Side-chain edits in a nanobody designed against Thalassoglobus carbon storage regulator

The starting design was a 117-residue nanobody (VHH) that sat with CDR2 and the adjoining framework along a strand near the C-terminus of its target, the carbon storage regulator from Thalassoglobus. All structures were computed, and every judgment of binding rests on a prediction, not a measurement.

Target sequence: MEEAHISEPPFVFSMLILTRVVGQSMLIEDVHLRLEYADDRSIIFSLEKLSGGRETKVRIQRHQIVDVCYNVKLQLISVEGQSAKLGLEHPPSVSIQRFEDESPQN

Starting nanobody sequence: QVQLQESGGGLVQPGGSLRLSCAASGSISSIDNAGWYRQAPGKQREPVAISLASGSLSYAEPVKGRFTISRDNAQNKVYLQMNSLKPEDTAVYYCWLWNRRSSEDSWGQGTQVTVSS

Numbering runs sequentially along each chain, not by an antibody scheme, and residues belong to the binder unless assigned to the target. L57, Y59 and E61 made backbone-to-backbone hydrogen bonds with target E102, E100 and R98, respectively, and K64 formed a salt bridge with target E100. Framework P47 and CDR2 I50 rested against target L27 and F99. N33 in CDR1 and W96 and W98 in CDR3 met the target's L50–G52 loop. Each round was made from, and compared with, the best design so far, called the reference.

Round 1 combined the CDR2 edits L52T, S56N and S58Y and was computed to be strongly unfavorable. The variant could not be placed reliably on the target. L52 and S56 had made only marginal contact, but S58 had hydrogen-bonded to target S25, H32 and D101. A tyrosine ring may be too large for that polar site, although the other edits could also have contributed.

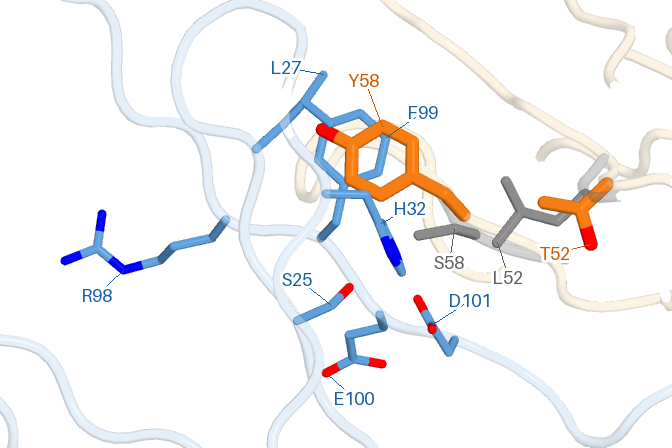
S58Y and L52T, overlaid on the reference pose, near target S25, H32 and D101, with old side chains gray, new ones orange and target residues blue. In every panel, a dashed line is a polar contact in that particular model; the text counts only contacts that most of the models share.

In round 2, G55E with W98T was computed to be markedly unfavorable, leaving the binding mode uncertain. G55 in CDR2 had no lasting target contact, whereas W98 had lain against target S51 and G52. Threonine offers little of the flat surface with which a ring can cover such a small-residue loop.

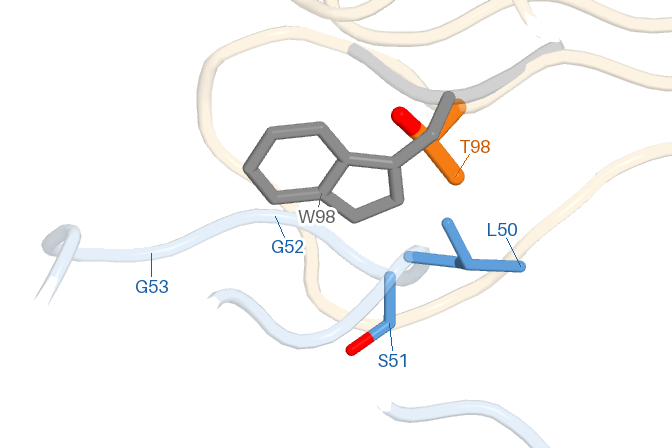
W98T beside target L50, S51, G52 and G53.

L57I, S58T and Y59F, tested in round 3, were computed to be highly unfavorable. No dependable complex emerged. All lay in the CDR2 stretch that followed target E100–E102. The edits were conservative, but they added neighboring β-branched side chains and removed the tyrosine hydroxyl, and their effects could not be separated.

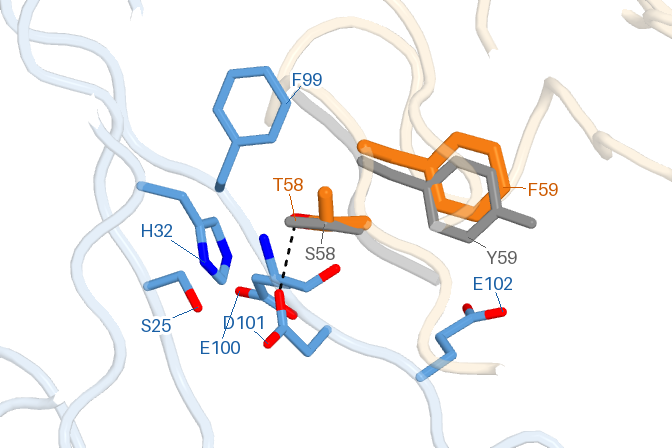
S58T and Y59F with target H32 and F99–E102.

Round 4 paired L52P with G55F, which was computed to be very unfavorable and gave no settled pose. L52 had only grazed target H32, E48 and L50, so little direct contact was at stake. Adding a proline and removing a glycine both restrict the backbone and may have distorted CDR2.

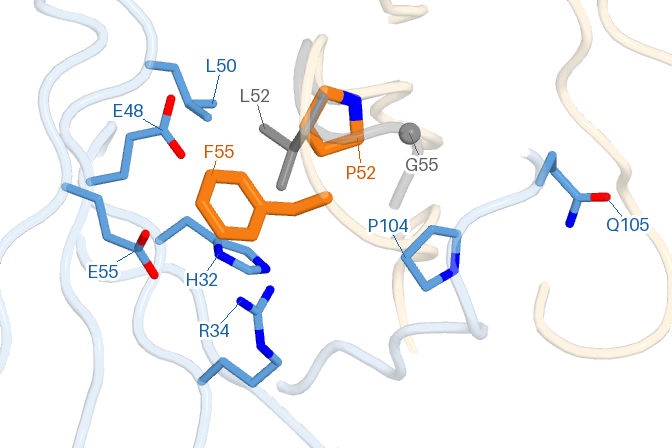
G55F and L52P, overlaid on the reference pose, near target H32, R34, E48 and L50.

The round 5 edits, L52Q and S54G, were also computed to be strongly unfavorable. The nanobody's position became uncertain, although L52 had been peripheral and S54 had no consistent target partner. The contacts did not explain so large a loss.

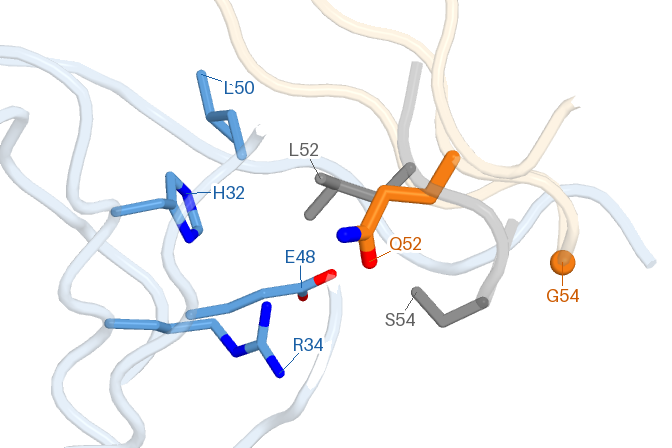
L52Q and S54G, overlaid on the reference pose, near target H32, R34, E48 and L50.

For round 6, L57F and Y59W were computed to be sharply unfavorable, with no credible placement. Both positions had paired through their backbones with the target strand, and Y59 had also leaned on target E102. Bulkier rings may have crowded that pairing.

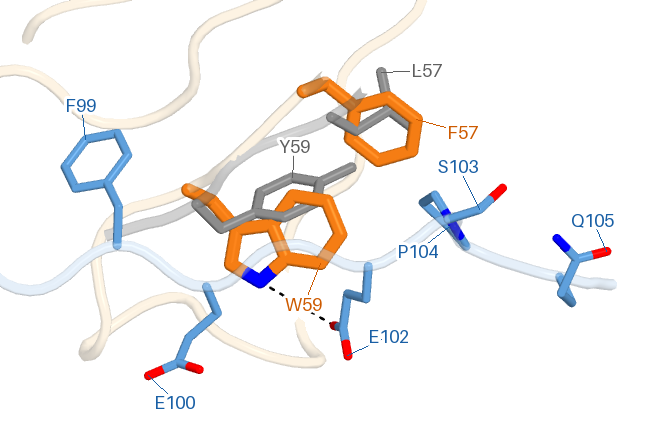
Y59W and L57F along target F99, E100 and E102–Q105.

Round 7 introduced S58N and D105L and was computed to be highly unfavorable. The complex was poorly defined. D105 in CDR3 had merely brushed target S51. Asparagine can hydrogen-bond, but its longer reach may not suit target S25, H32 and D101, the partners of serine 58. The starting design remained the reference.

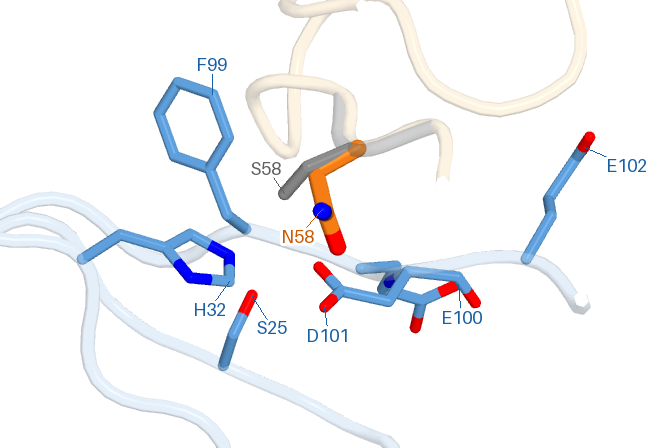
S58N, overlaid on the reference pose, among target S25, H32 and D101.

In round 8, S56R with S58T was computed to be favorable, and both edits were carried forward. R56 lay against target R34 despite their like charges, an arrangement that stacked arginines can tolerate. T58 kept the hydrogen bonds to target H32 and D101, lost that to S25, and added packing against H32 and F99, plausibly through its methyl group. I50 lost contact with target L27 and F99. S58T had also appeared in round 3, so its value may depend on the accompanying edits.

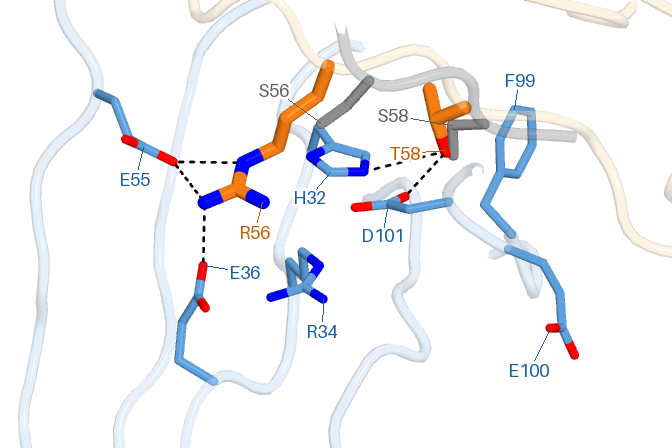
S58T and S56R with target H32, R34, E36, E55, F99 and D101.

N33D and L57F, in round 9, were computed to be strongly unfavorable and left the pose unresolved. N33 had hydrogen-bonded to the backbone of target L50, and L57 had rested on target E102. Aspartate lacks the amide hydrogen-bond donor and would put negative charge near target E48.

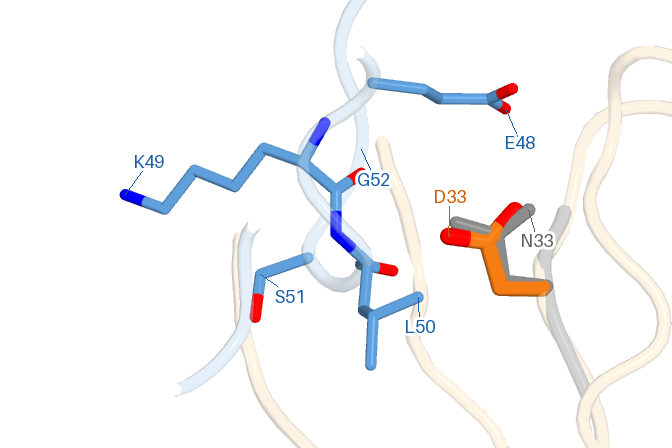
N33D, overlaid on the reference pose, beside target E48–G52.

Round 10 brought together R56Y, L57K and W98S, a set computed to be markedly unfavorable. No reliable complex was obtained. The edits replaced the arginine against target R34 and the ring against target S51 and G52. Lysine might have complemented target E102, but any such benefit could not be seen here.

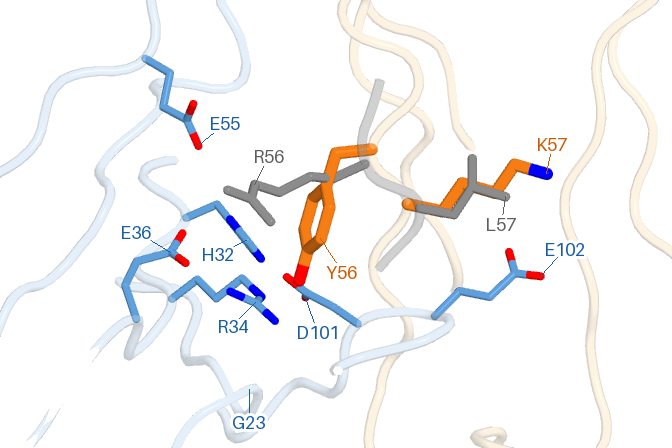
R56Y and L57K, overlaid on the reference pose, near target R34, E36, E55 and E102.

In round 11, N33D with the reversion T58S was computed to be very unfavorable, again without a trustworthy placement. Serine lacks the methyl group that probably helped T58 meet target H32 and F99. Since the starting design had accommodated serine, aspartate 33 was the likelier cause of the lost pose.

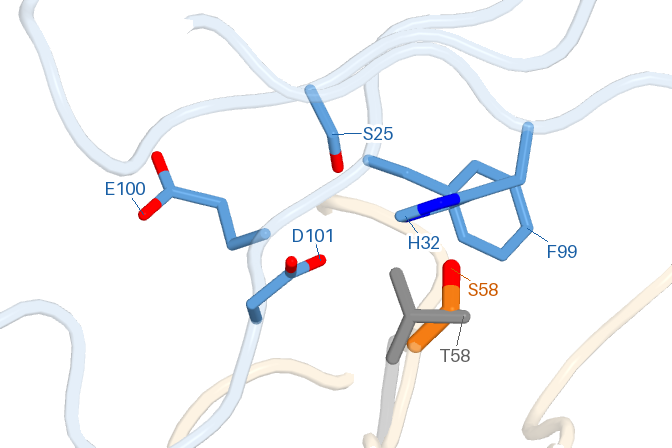
T58S, overlaid on the reference pose, near target H32, F99 and D101.

S54K and W98N made up round 12 and were computed to be highly unfavorable. The binding mode could not be established. S54 still lacked a steady partner, so the evident change was another loss of the ring covering target S51 and G52, though lysine 54 could not be cleared.

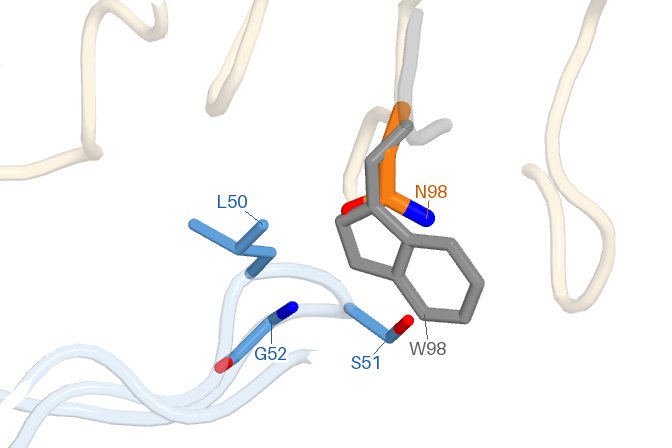
W98N, overlaid on the reference pose, beside target L50, S51 and G52.

Round 13, comprising D32E, N33D and S54W, was computed to be strongly unfavorable and yielded no well-defined complex. D32 in CDR1 had only skimmed target G53, and tryptophan added considerable bulk to CDR2. Every variant with N33D had lost its pose, consistent with a poor fit for an acid near target E48, but that edit was never tested alone.

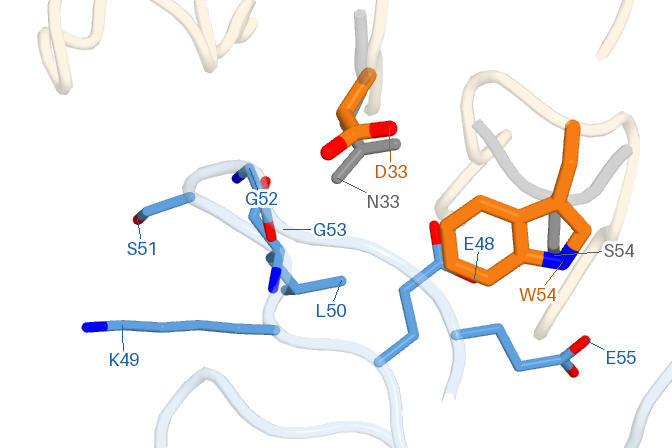
S54W and N33D, overlaid on the reference pose, near target E48–G53 and E55.

In round 14, I50M with S54E was computed to be markedly unfavorable. Methionine retained the contact with target L50, and glutamate, like serine, found no stable partner. These unchanged contacts did not account for the result, and the round 8 design remained the reference.

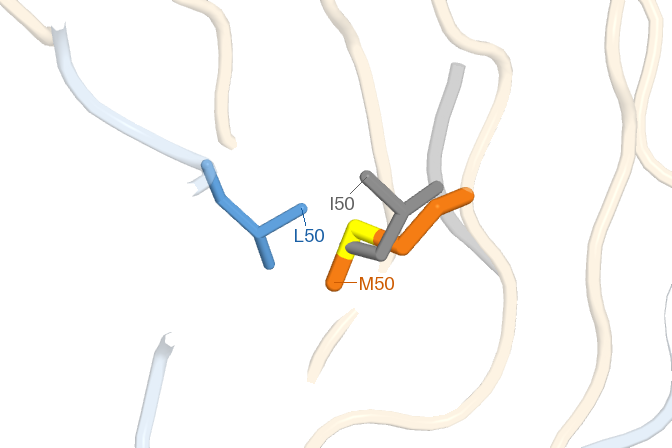
I50M beside target L50.

The round 15 pair, N33Q and Y59N, was computed to be favorable and entered the reference. The longer glutamine kept a neutral amide and exchanged the hydrogen bond to the target L50 backbone for bonds to target E48 and the backbone of K49 and S51. N59 preserved the backbone pairing with target E100 and added a hydrogen bond to target E102. T58 also bonded to the target E100 backbone, and the K64 salt bridge to that residue reappeared. Amides seemed to suit these acidic surroundings, though neither edit could be credited alone.

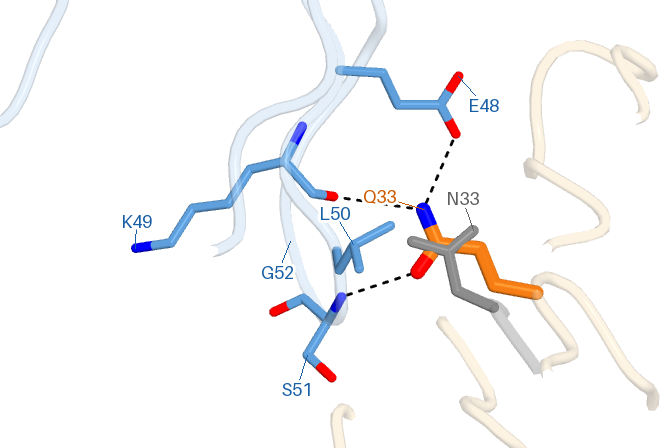
N33Q beside target E48, K49, L50, S51 and G52.

Round 16 added A34S, L57R and W98Y, which together were computed to be favorable and were retained. R57 kept the backbone pairing and side-chain contact with target E102 and gained a salt bridge to it, while N59 and framework T68 and I69 formed new contacts with the same glutamate. Y98 covered target S51 and G52 as tryptophan had, and S34 in CDR1 stayed clear of the target. Q33 lost its bonds to target E48 and K49, and T58 its bond to target D101. Closer engagement of target E102 was a plausible source of the gain.

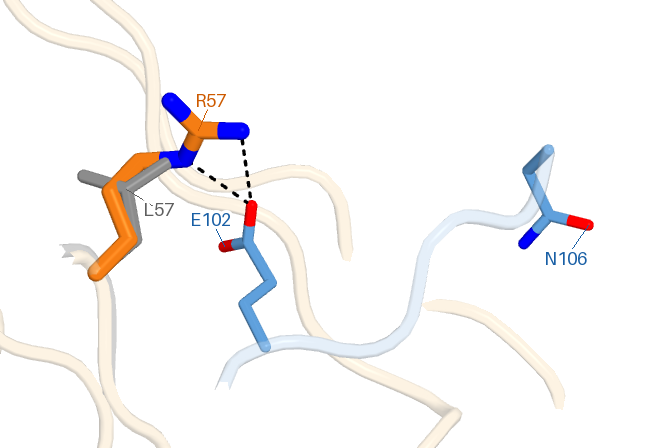
L57R with target E102 and N106.

In round 17, S54N, T58G and Y98H were computed to be highly unfavorable, and the pose became uncertain. In the current reference, S54 hydrogen-bonded to target E48 through both backbone and side chain, which asparagine may have disturbed. Glycine removed the side chain that met target H32 and F99, and histidine offered a smaller, more polar ring to target S51 and G52.

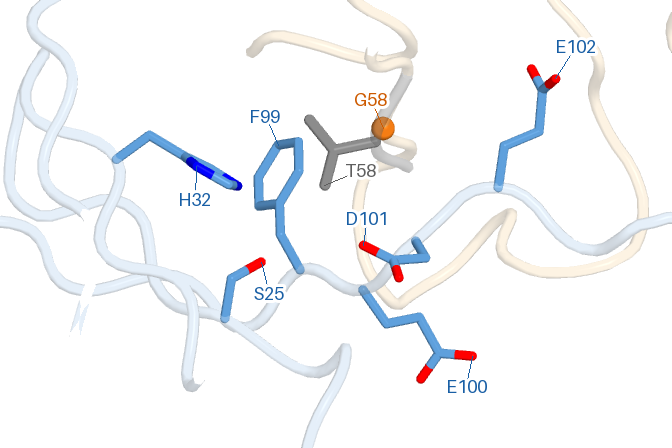
T58G, overlaid on the reference pose, near target H32, F99 and E100.

Round 18 combined S54T with the reversion Y98W and was computed to be strongly unfavorable, with no secure placement. Tryptophan had served in earlier references, which suggested that β-branching at position 54 upset the bonds to target E48. The interface might instead have shifted to prefer tyrosine at 98.

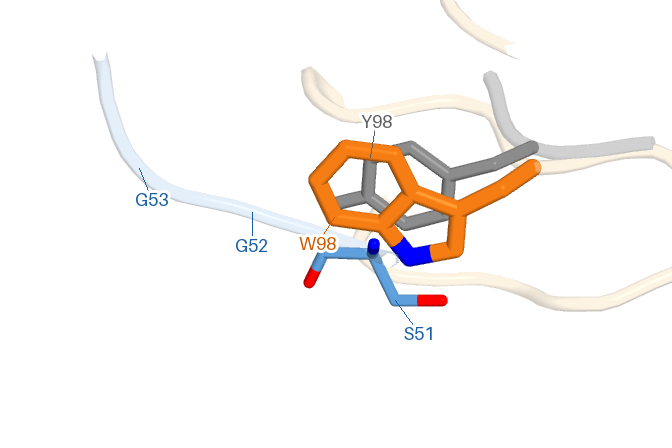
Y98W, overlaid on the reference pose, beside target S51, G52 and G53.

The best design overall came from round 16 and carried N33Q, A34S, S56R, L57R, S58T, Y59N and W98Y. It was computed to be far more favorable than the start, with a confidently predicted interface in which R56 also formed salt bridges to target E36 and E55.

Final nanobody sequence: QVQLQESGGGLVQPGGSLRLSCAASGSISSIDQSGWYRQAPGKQREPVAISLASGRRTNAEPVKGRFTISRDNAQNKVYLQMNSLKPEDTAVYYCWLYNRRSSEDSWGQGTQVTVSS

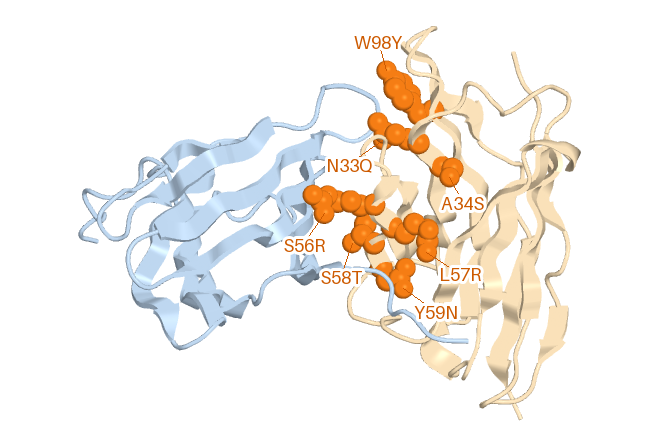
The whole final complex, with the target pale blue, the binder pale orange and side chains that differ from the start as orange spheres.

The predictions favored a binder that paired its backbone with target R98, E100 and E102 through positions 61, 59 and 57, while P47 and A60 covered target F99. The preferred CDR2 had arginine at 56 to reach target E36 and E55, arginine at 57 for target E102, threonine at 58 against target H32 and F99, and a compact amide at 59. L52 and S54 were best left in place beside target E48. The target's L50–G52 loop was best met by a neutral amide at 33, W96, and a large aromatic ring at 98.

The predictions disfavored variants with aspartate at 33, phenylalanine at 57, tyrosine, asparagine or glycine at 58, a small polar residue at 98, or any tested replacement at 52, 54 or 55. Because every round combined edits, these preferences were inferred from combinations and were not established for any single residue.